Changes to an antibody Fv directed at a Streptomyces carrier domain-containing protein

A glutamine set among nonpolar side chains was the most distinctive residue of this largely helical site, which also included several acidic residues. The target was a carrier domain-containing protein from Streptomyces, possibly a single domain of it. All structures and binding effects described here were inferred by computation, and none was observed experimentally.

Target sequence: MDAEREARIAEVAVKARPLWAEHRDSGVLQEFLKEIGCDSVDAVMVTRQVVKCSLGEAQEMFLTAPCRATELAAHNALMDALERSQGAT

Starting Fv: VH: DVQLVESGGGLVQPGGSRKLSCAASGFKFSDDEMHWVRQAPEKGLEWVAYIDDDGSNKYYADTVKGRFTISRDNPKNTLFLQMTSLRSEDTAMYYCARTLFIPGMLLRITDVWGAGTTVTVSS VL: DIQLTQSPASLAVSLGQRVTISCRASESRNSGIRDVVQWYQQKPGQPPKLLIYATSILESGVPARFSGSGSGTDFSLNIHPVEEDDIAMYFCQQIYESLLTFGGGTKLEIK

Binder residues are marked HC (heavy chain) or LC (light chain), and unmarked residues belong to the target. Numbering runs sequentially along each chain rather than following an antibody scheme. Each mutant was made from, and compared with, the best design so far, called the incumbent.

1. HC Tyr50→Met, LC Ala54→Ser and LC Ser98→Val were predicted to make the Fv bind far worse. LC Ser98, in CDR-L3, had hydrogen-bonded to Ser54, which the valine side chain could not do. The other two positions only grazed the target before and after. The lost hydroxyl was a plausible cause, though it was not tested alone. The starting design remained the incumbent.

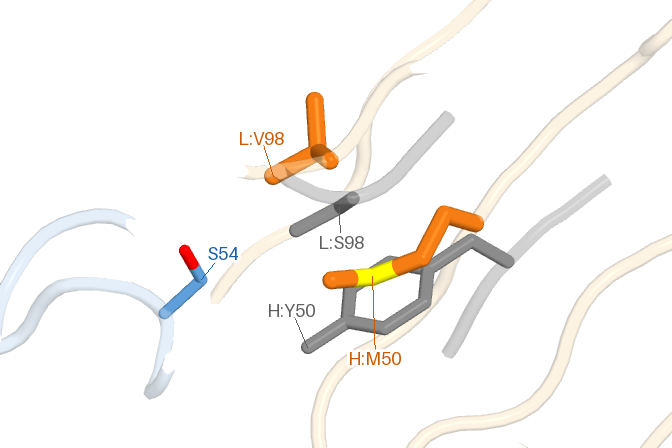
LC Ser98→Val and HC Tyr50→Met beside Ser54, with old side chains in gray, new ones in orange and target residues in blue. Dashes in these pictures mark polar contacts in a single prediction; only those that persist from model to model count as bonds in the text.

2. With HC Tyr59→Arg, HC Met105→Leu and LC Ile57→Leu, the modelled complex seemed more loosely bound. HC Arg59, in CDR-H2, replaced a hydrogen bond to Glu57 with a salt bridge. HC Leu105 extended its packing from Met79 to Leu78 and Leu82, and LC Leu57 stayed against Leu82. These contacts did not explain the loss, although HC Asp31 also came near the like-charged Glu6.

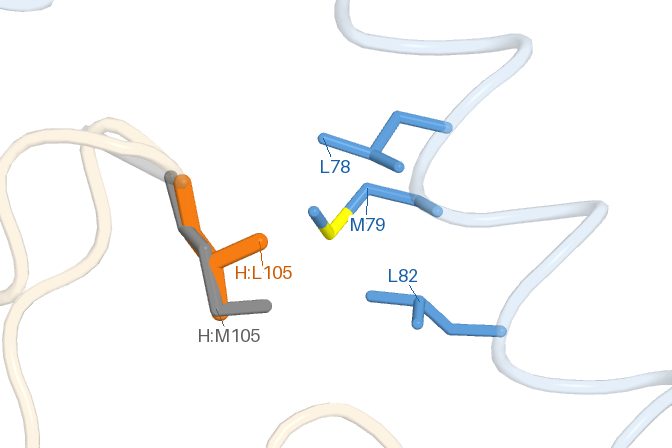
HC Met105→Leu with Leu78, Met79 and Leu82.

3. The predicted binding outcome for HC Arg108→Gln, relative to the incumbent, was a gain. The CDR-H3 arginine had lain against Leu55, Gly56 and Gln59, whereas glutamine kept only Leu55. Meanwhile, HC Glu33 and HC Asn57 gained hydrogen bonds to the backbone of Leu55 and Lys52, respectively. A shorter, neutral side chain may have let the neighbouring loops settle closer. This mutant became the incumbent.

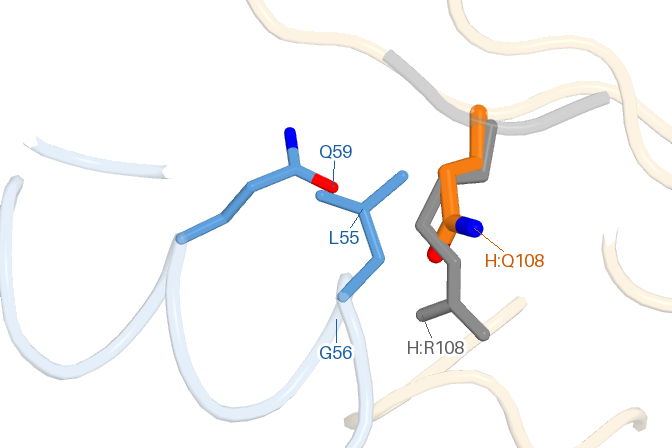
HC Arg108→Gln with Leu55, Gly56 and Gln59.

4. In predicted binding, the mutant carrying LC Ile33→Gly, LC Ser56→Tyr and LC Ser98→Ala was severely impaired. LC Ile33, in CDR-L1, had covered Glu60, Leu63, Thr64 and Leu72, and glycine had no side chain to fill that space. LC Ala98 gave up hydrogen bonds to Ser54 and the Gly56 backbone. Either loss could have outweighed the wider packing of LC Tyr56 across Leu82, Glu83 and Gln86.

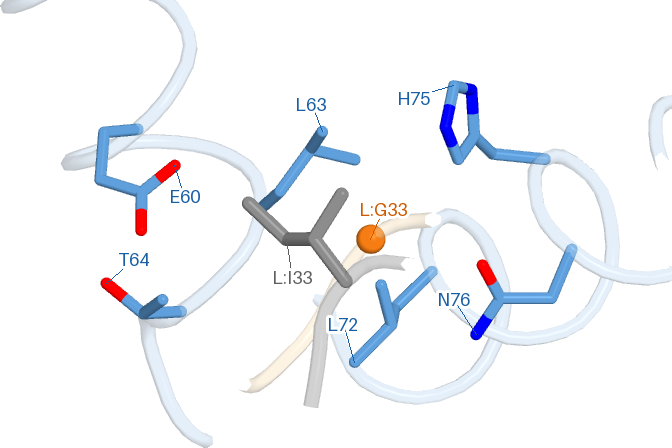
LC Ile33→Gly with Glu60, Leu63, Thr64 and Leu72.

5. LC Arg34→Lys, LC Ser56→Ala and LC Ile57→Val together improved computed binding. The CDR-L1 lysine preserved the salt bridges to Asp80 and Glu83 and the contacts with Asn76 and Met79, while adding packing against Asp80. In CDR-L2, LC Ala56 reached Gln86 as well as Glu83, and LC Val57 kept Leu82. Smaller side chains may have fitted this helix better, but no single change could be credited. All three were carried forward.

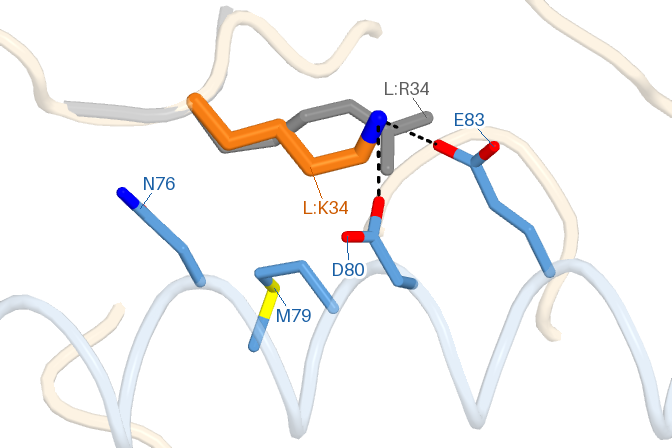
LC Arg34→Lys with Asn76, Met79, Asp80 and Glu83.

6. Where HC Phe101→Gly was made, predicted affinity fell. This CDR-H3 ring had rested on Met45, Leu55 and Gln59, and glycine made no lasting contact. Backbone hydrogen bonds from HC Met105 to His75 and from HC Leu106 to Gln59 also disappeared. Because the change came alone, it suggested that the ring both buried nonpolar surface and steadied its loop.

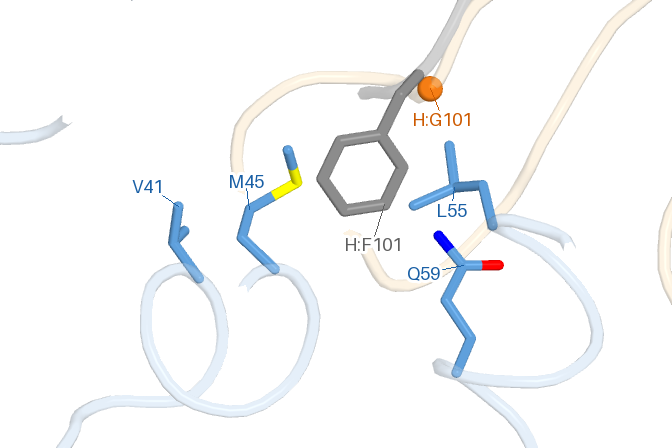
HC Phe101→Gly with Val41, Met45, Leu55 and Gln59.

7. HC Phe101→Trp, HC Gly104→Ser and LC Glu97→Leu were predicted to make the Fv bind better. Tryptophan kept the phenylalanine's partners, reached Val41 and Val44, and hydrogen-bonded to Gln59, as suited a large ring bearing an NH group. LC Leu97 removed a negative charge beside Glu57 and lay against Glu57 and Glu60, while HC Ser104 only brushed Leu78. Fuller packing and reduced repulsion could both have contributed. This mutant became the incumbent.

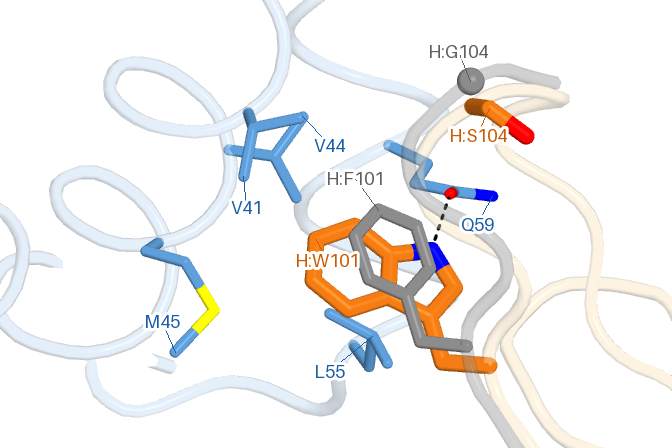
HC Phe101→Trp and HC Gly104→Ser with Val41, Val44, Met45, Leu55 and Gln59.

8. With HC Met105→Leu, LC Ser31→Pro and LC Gly32→Gln, the modelled complex seemed about as tightly bound. HC Leu105 added contact with Leu78. The proline lost a hydrogen bond to Glu60, but LC Asn30 and LC Tyr96 formed new ones, and LC Gln32 took over Leu72 from LC Ile33. The light chain appeared to have redistributed its contacts, and the incumbent was retained.

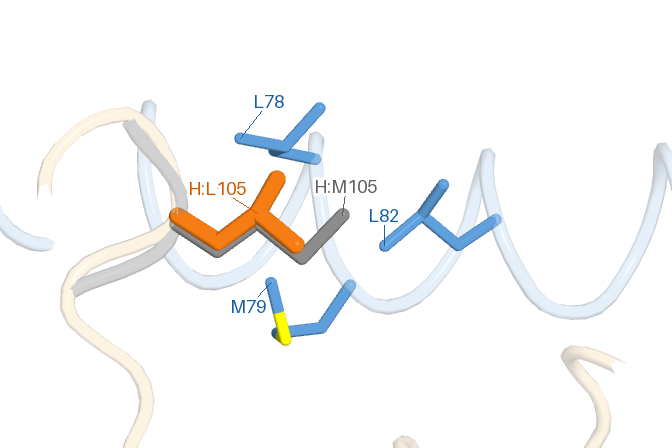
HC Met105→Leu beside Leu78, Met79 and Leu82.

9. The predicted outcome for HC Glu33→Leu, HC Leu106→Arg and HC Leu107→Phe, against the incumbent, was a large loss. HC Leu106 had nestled among Ser40, Gln59, Phe62 and Leu63, but arginine left that patch and made only a backbone hydrogen bond to His75. HC Leu33 traded a hydrogen bond to the Leu55 backbone for packing, and HC Phe107 met Met79. Introducing a charge at a largely nonpolar patch may have displaced CDR-H3.

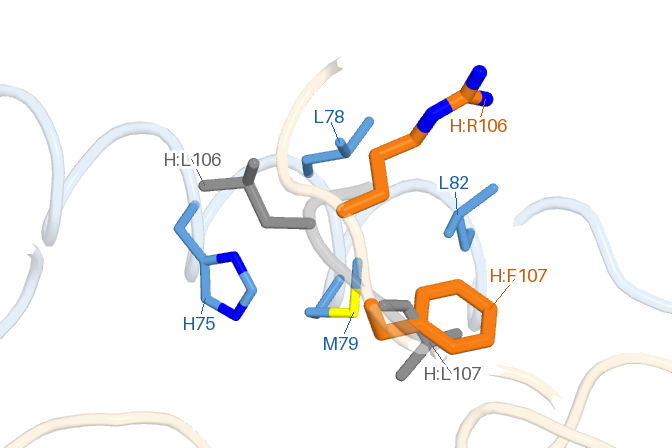
HC Leu106→Arg and HC Leu107→Phe with His75, Leu78, Met79 and Leu82, the old binder superimposed on the new pose.

10. In computed binding, the mutant with HC Trp101→Leu, HC Leu106→Asn and HC Leu107→Tyr was impaired. Of the tryptophan's partners, HC Leu101 kept only Leu55. HC Asn106 hydrogen-bonded to Gln59 and touched Val41, but no longer covered Phe62 and Leu63. The new contact between HC Tyr107 and Met79 apparently could not make up for thinner nonpolar packing at both positions.

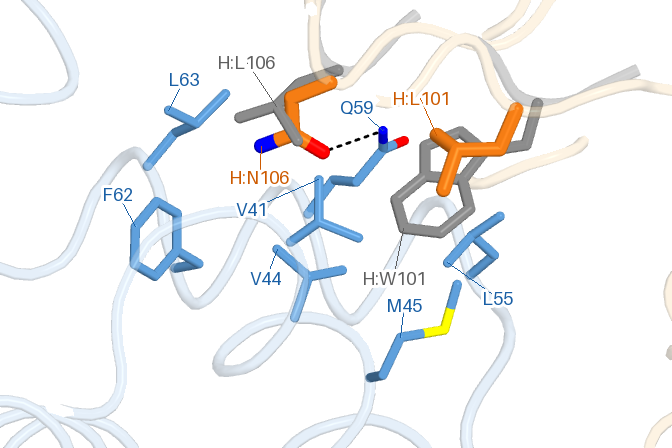
HC Leu106→Asn and HC Trp101→Leu with Val41, Leu55, Gln59, Phe62 and Leu63.

11. HC Asp53→Tyr, HC Trp101→Tyr and HC Ser104→Met had little net effect on predicted binding. HC Tyr101 lost both valine contacts but kept Met45, Leu55 and the hydrogen bond to Gln59, suggesting that another polar aromatic ring could serve. HC Tyr53 exchanged a salt bridge with Arg48 for packing against it, and HC Met104 remained peripheral. Offsetting effects could not be excluded, and the incumbent stood.

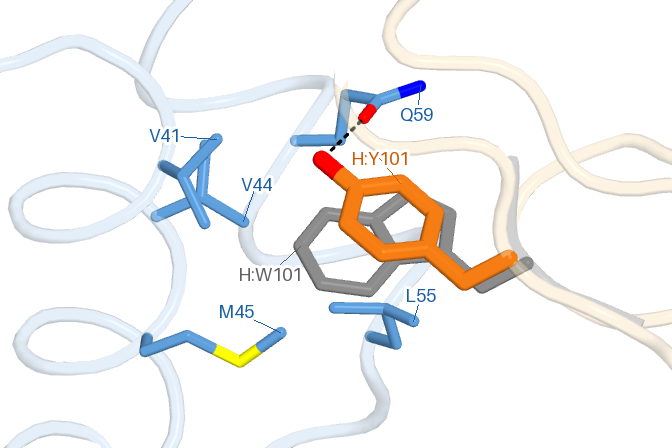
HC Trp101→Tyr with Val41, Val44, Met45, Leu55 and Gln59.

12. Where HC Trp101→Phe, HC Gln108→Gly and LC Leu97→Asn were made, expected affinity dropped. Phenylalanine held Met45 and Leu55 but lost Val41, Val44 and Gln59. LC Asn97 gave up both the packing against Glu57 and Glu60 and a backbone hydrogen bond to Ser54. Either loss might have been responsible. HC Gln108 had made little contact, though glycine could have loosened its loop.

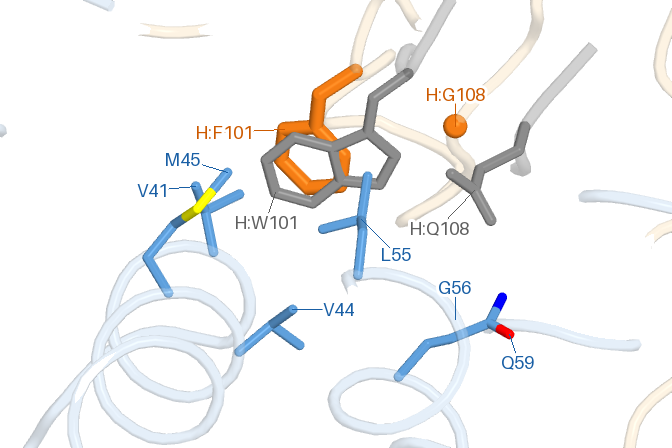
HC Trp101→Phe and HC Gln108→Gly with Val41, Val44, Met45, Leu55, Gly56 and Gln59.

13. HC Met105→Leu alone was predicted to leave the Fv binding much as before. Leucine kept the backbone hydrogen bond to His75 and the packing against Met79 and Leu82, and it added Leu78. This nonpolar helix face seemed to accept either side chain, with no evident benefit from the extra contact. The change was not adopted.

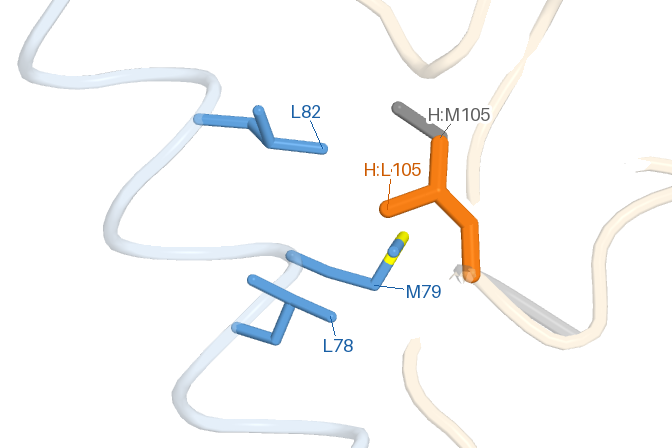
HC Met105→Leu against Leu78, Met79 and Leu82.

14. With HC Pro103→Ala, the modelled complex seemed about as tightly bound as before. The CDR-H3 proline had rested on Val41, which alanine scarcely reached, and HC Met105 lost its packing against Met79. Neither these contacts nor the rigidity of proline appeared essential in this setting. The incumbent was kept.

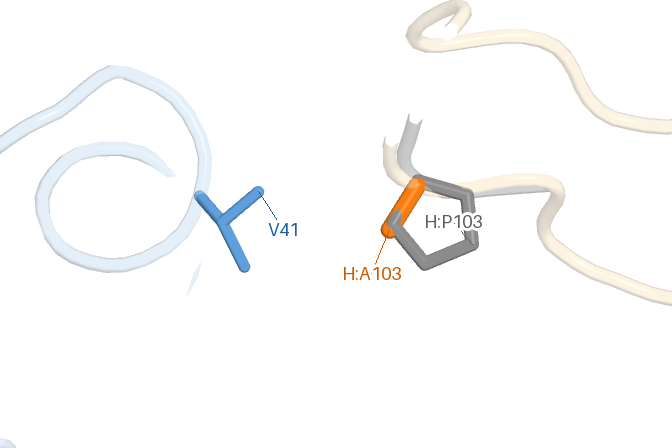
HC Pro103→Ala beside Val41.

15. The computed binding outcome for HC Asp53→Asn, LC Ala54→Ser and LC Ala56→Gly was roughly a tie with the incumbent, which stayed. HC Asn53 replaced the salt bridge to Arg48 with a hydrogen bond, again suggesting that this charge pair was dispensable. In CDR-L2, LC Gly56 made only glancing contact with Glu83 and Gln86, where alanine had packed, and LC Ser54 remained marginal.

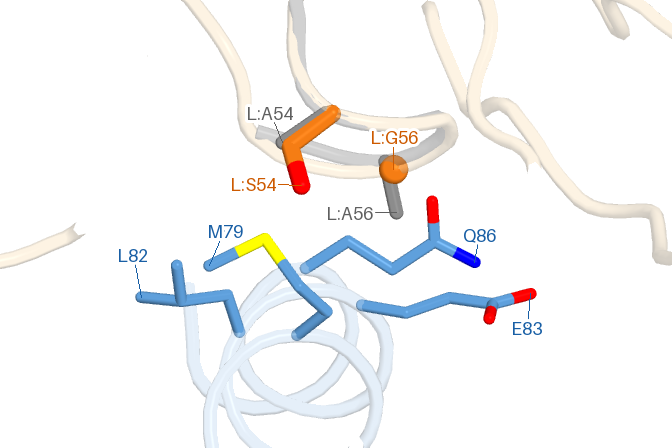
LC Ala56→Gly and LC Ala54→Ser with Met79, Leu82, Glu83 and Gln86.

16. In predicted binding, the mutant bearing HC Leu107→Arg, LC Ala56→Asn and LC Ser98→Asn was greatly impaired. HC Arg107 gained a hydrogen bond to His75, and LC Asn56 gained one to the Glu83 backbone. However, LC Asn98 lost the bonds to Ser54 and Gly56, LC Lys34 lost its salt bridge to Glu83, and LC Ser31 released Glu60. The new polar contacts may have come at the expense of more useful ones.

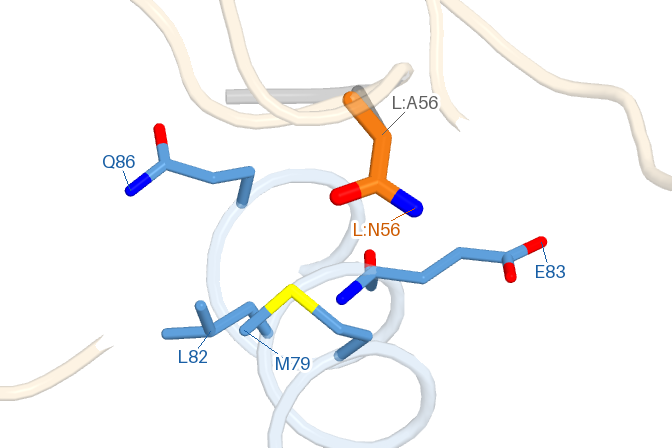
LC Ala56→Asn with Met79, Leu82, Glu83 and Gln86.

17. HC Met105→Leu, HC Gln108→Arg and LC Ser98→Asn had no clear effect on computed binding and were not adopted. Here LC Asn98 did hydrogen-bond to Ser54, and also to Glu57, so asparagine was not necessarily disruptive. HC Leu105 again added Leu78. The restored HC Arg108 lay against Leu55 and Gly56, and the hydrogen bonds gained in mutant 3 disappeared, a cost the accompanying changes may have masked.

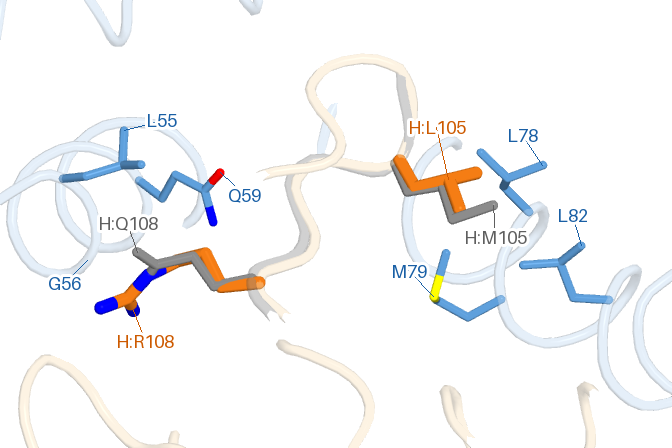
HC Met105→Leu and HC Gln108→Arg with Leu55, Gly56, Gln59, Leu78, Met79 and Leu82.

18. Where LC Gly32→Ala, LC Ala56→Gly and LC Leu97→Ser were made, predicted affinity was essentially preserved. LC Ser97 replaced packing against Glu57 and Glu60 with hydrogen bonding to Glu60, and kept its backbone bond to Ser54. LC Ala32 likewise kept its backbone bond to Asn76, while LC Gly56 shed packing. LC position 97 thus did not seem to require a nonpolar side chain. The incumbent was unchanged.

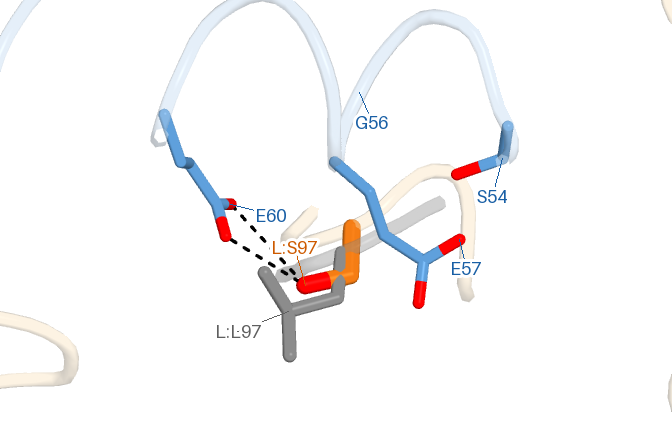
LC Leu97→Ser with Ser54, Gly56, Glu57 and Glu60.

The best design overall was mutant 7, which was predicted to bind far better than the starting Fv and had a confidently modelled interface. It carried HC Phe101→Trp, HC Gly104→Ser, HC Arg108→Gln, LC Arg34→Lys, LC Ser56→Ala, LC Ile57→Val and LC Glu97→Leu.

Final Fv: VH: DVQLVESGGGLVQPGGSRKLSCAASGFKFSDDEMHWVRQAPEKGLEWVAYIDDDGSNKYYADTVKGRFTISRDNPKNTLFLQMTSLRSEDTAMYYCARTLWIPSMLLQITDVWGAGTTVTVSS VL: DIQLTQSPASLAVSLGQRVTISCRASESRNSGIKDVVQWYQQKPGQPPKLLIYATAVLESGVPARFSGSGSGTDFSLNIHPVEEDDIAMYFCQQIYLSLLTFGGGTKLEIK

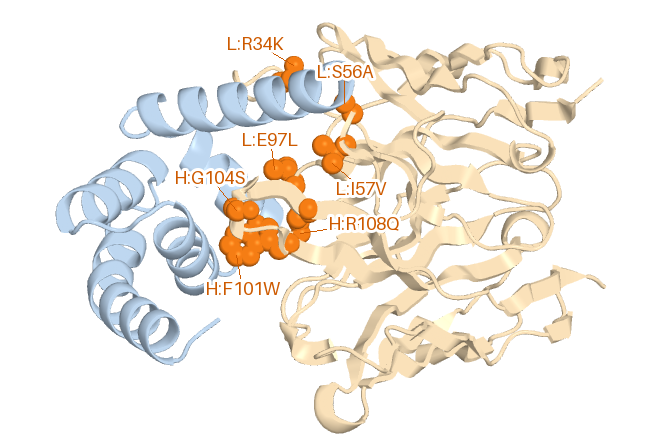
The whole final complex, with the target in pale blue, the binder in pale orange and side chains that differ from the start as orange spheres.

The predictions favored a binder that covered the nonpolar surface around Gln59. At HC position 101, this meant an aromatic ring against Met45 and Leu55, preferably one able to hydrogen-bond to Gln59, as tryptophan and tyrosine did. HC Leu106 against Phe62 and Leu63, and LC Ile33 against Leu63 and Thr64, also appeared to carry the interface, although neither was changed alone. Methionine and leucine served about equally at HC position 105.

Around that core, the predictions favored glutamine over arginine at HC position 108 in the one isolated comparison. Evidence from combined changes supported a side chain at LC position 98 that hydrogen-bonded to Ser54, and an uncharged residue at LC position 97 that kept its backbone bond to the same serine. The preferred designs also paired LC Lys34 with Asp80 and Glu83 and had small residues nearby in CDR-L2, whereas HC Pro103 and the salt bridge to Arg48 seemed optional. The changes to avoid, on these predictions, were glycine in place of the large packing residues, charged or polar side chains at HC position 106, and any that broke the hydrogen bonds from CDR-L3 to Ser54.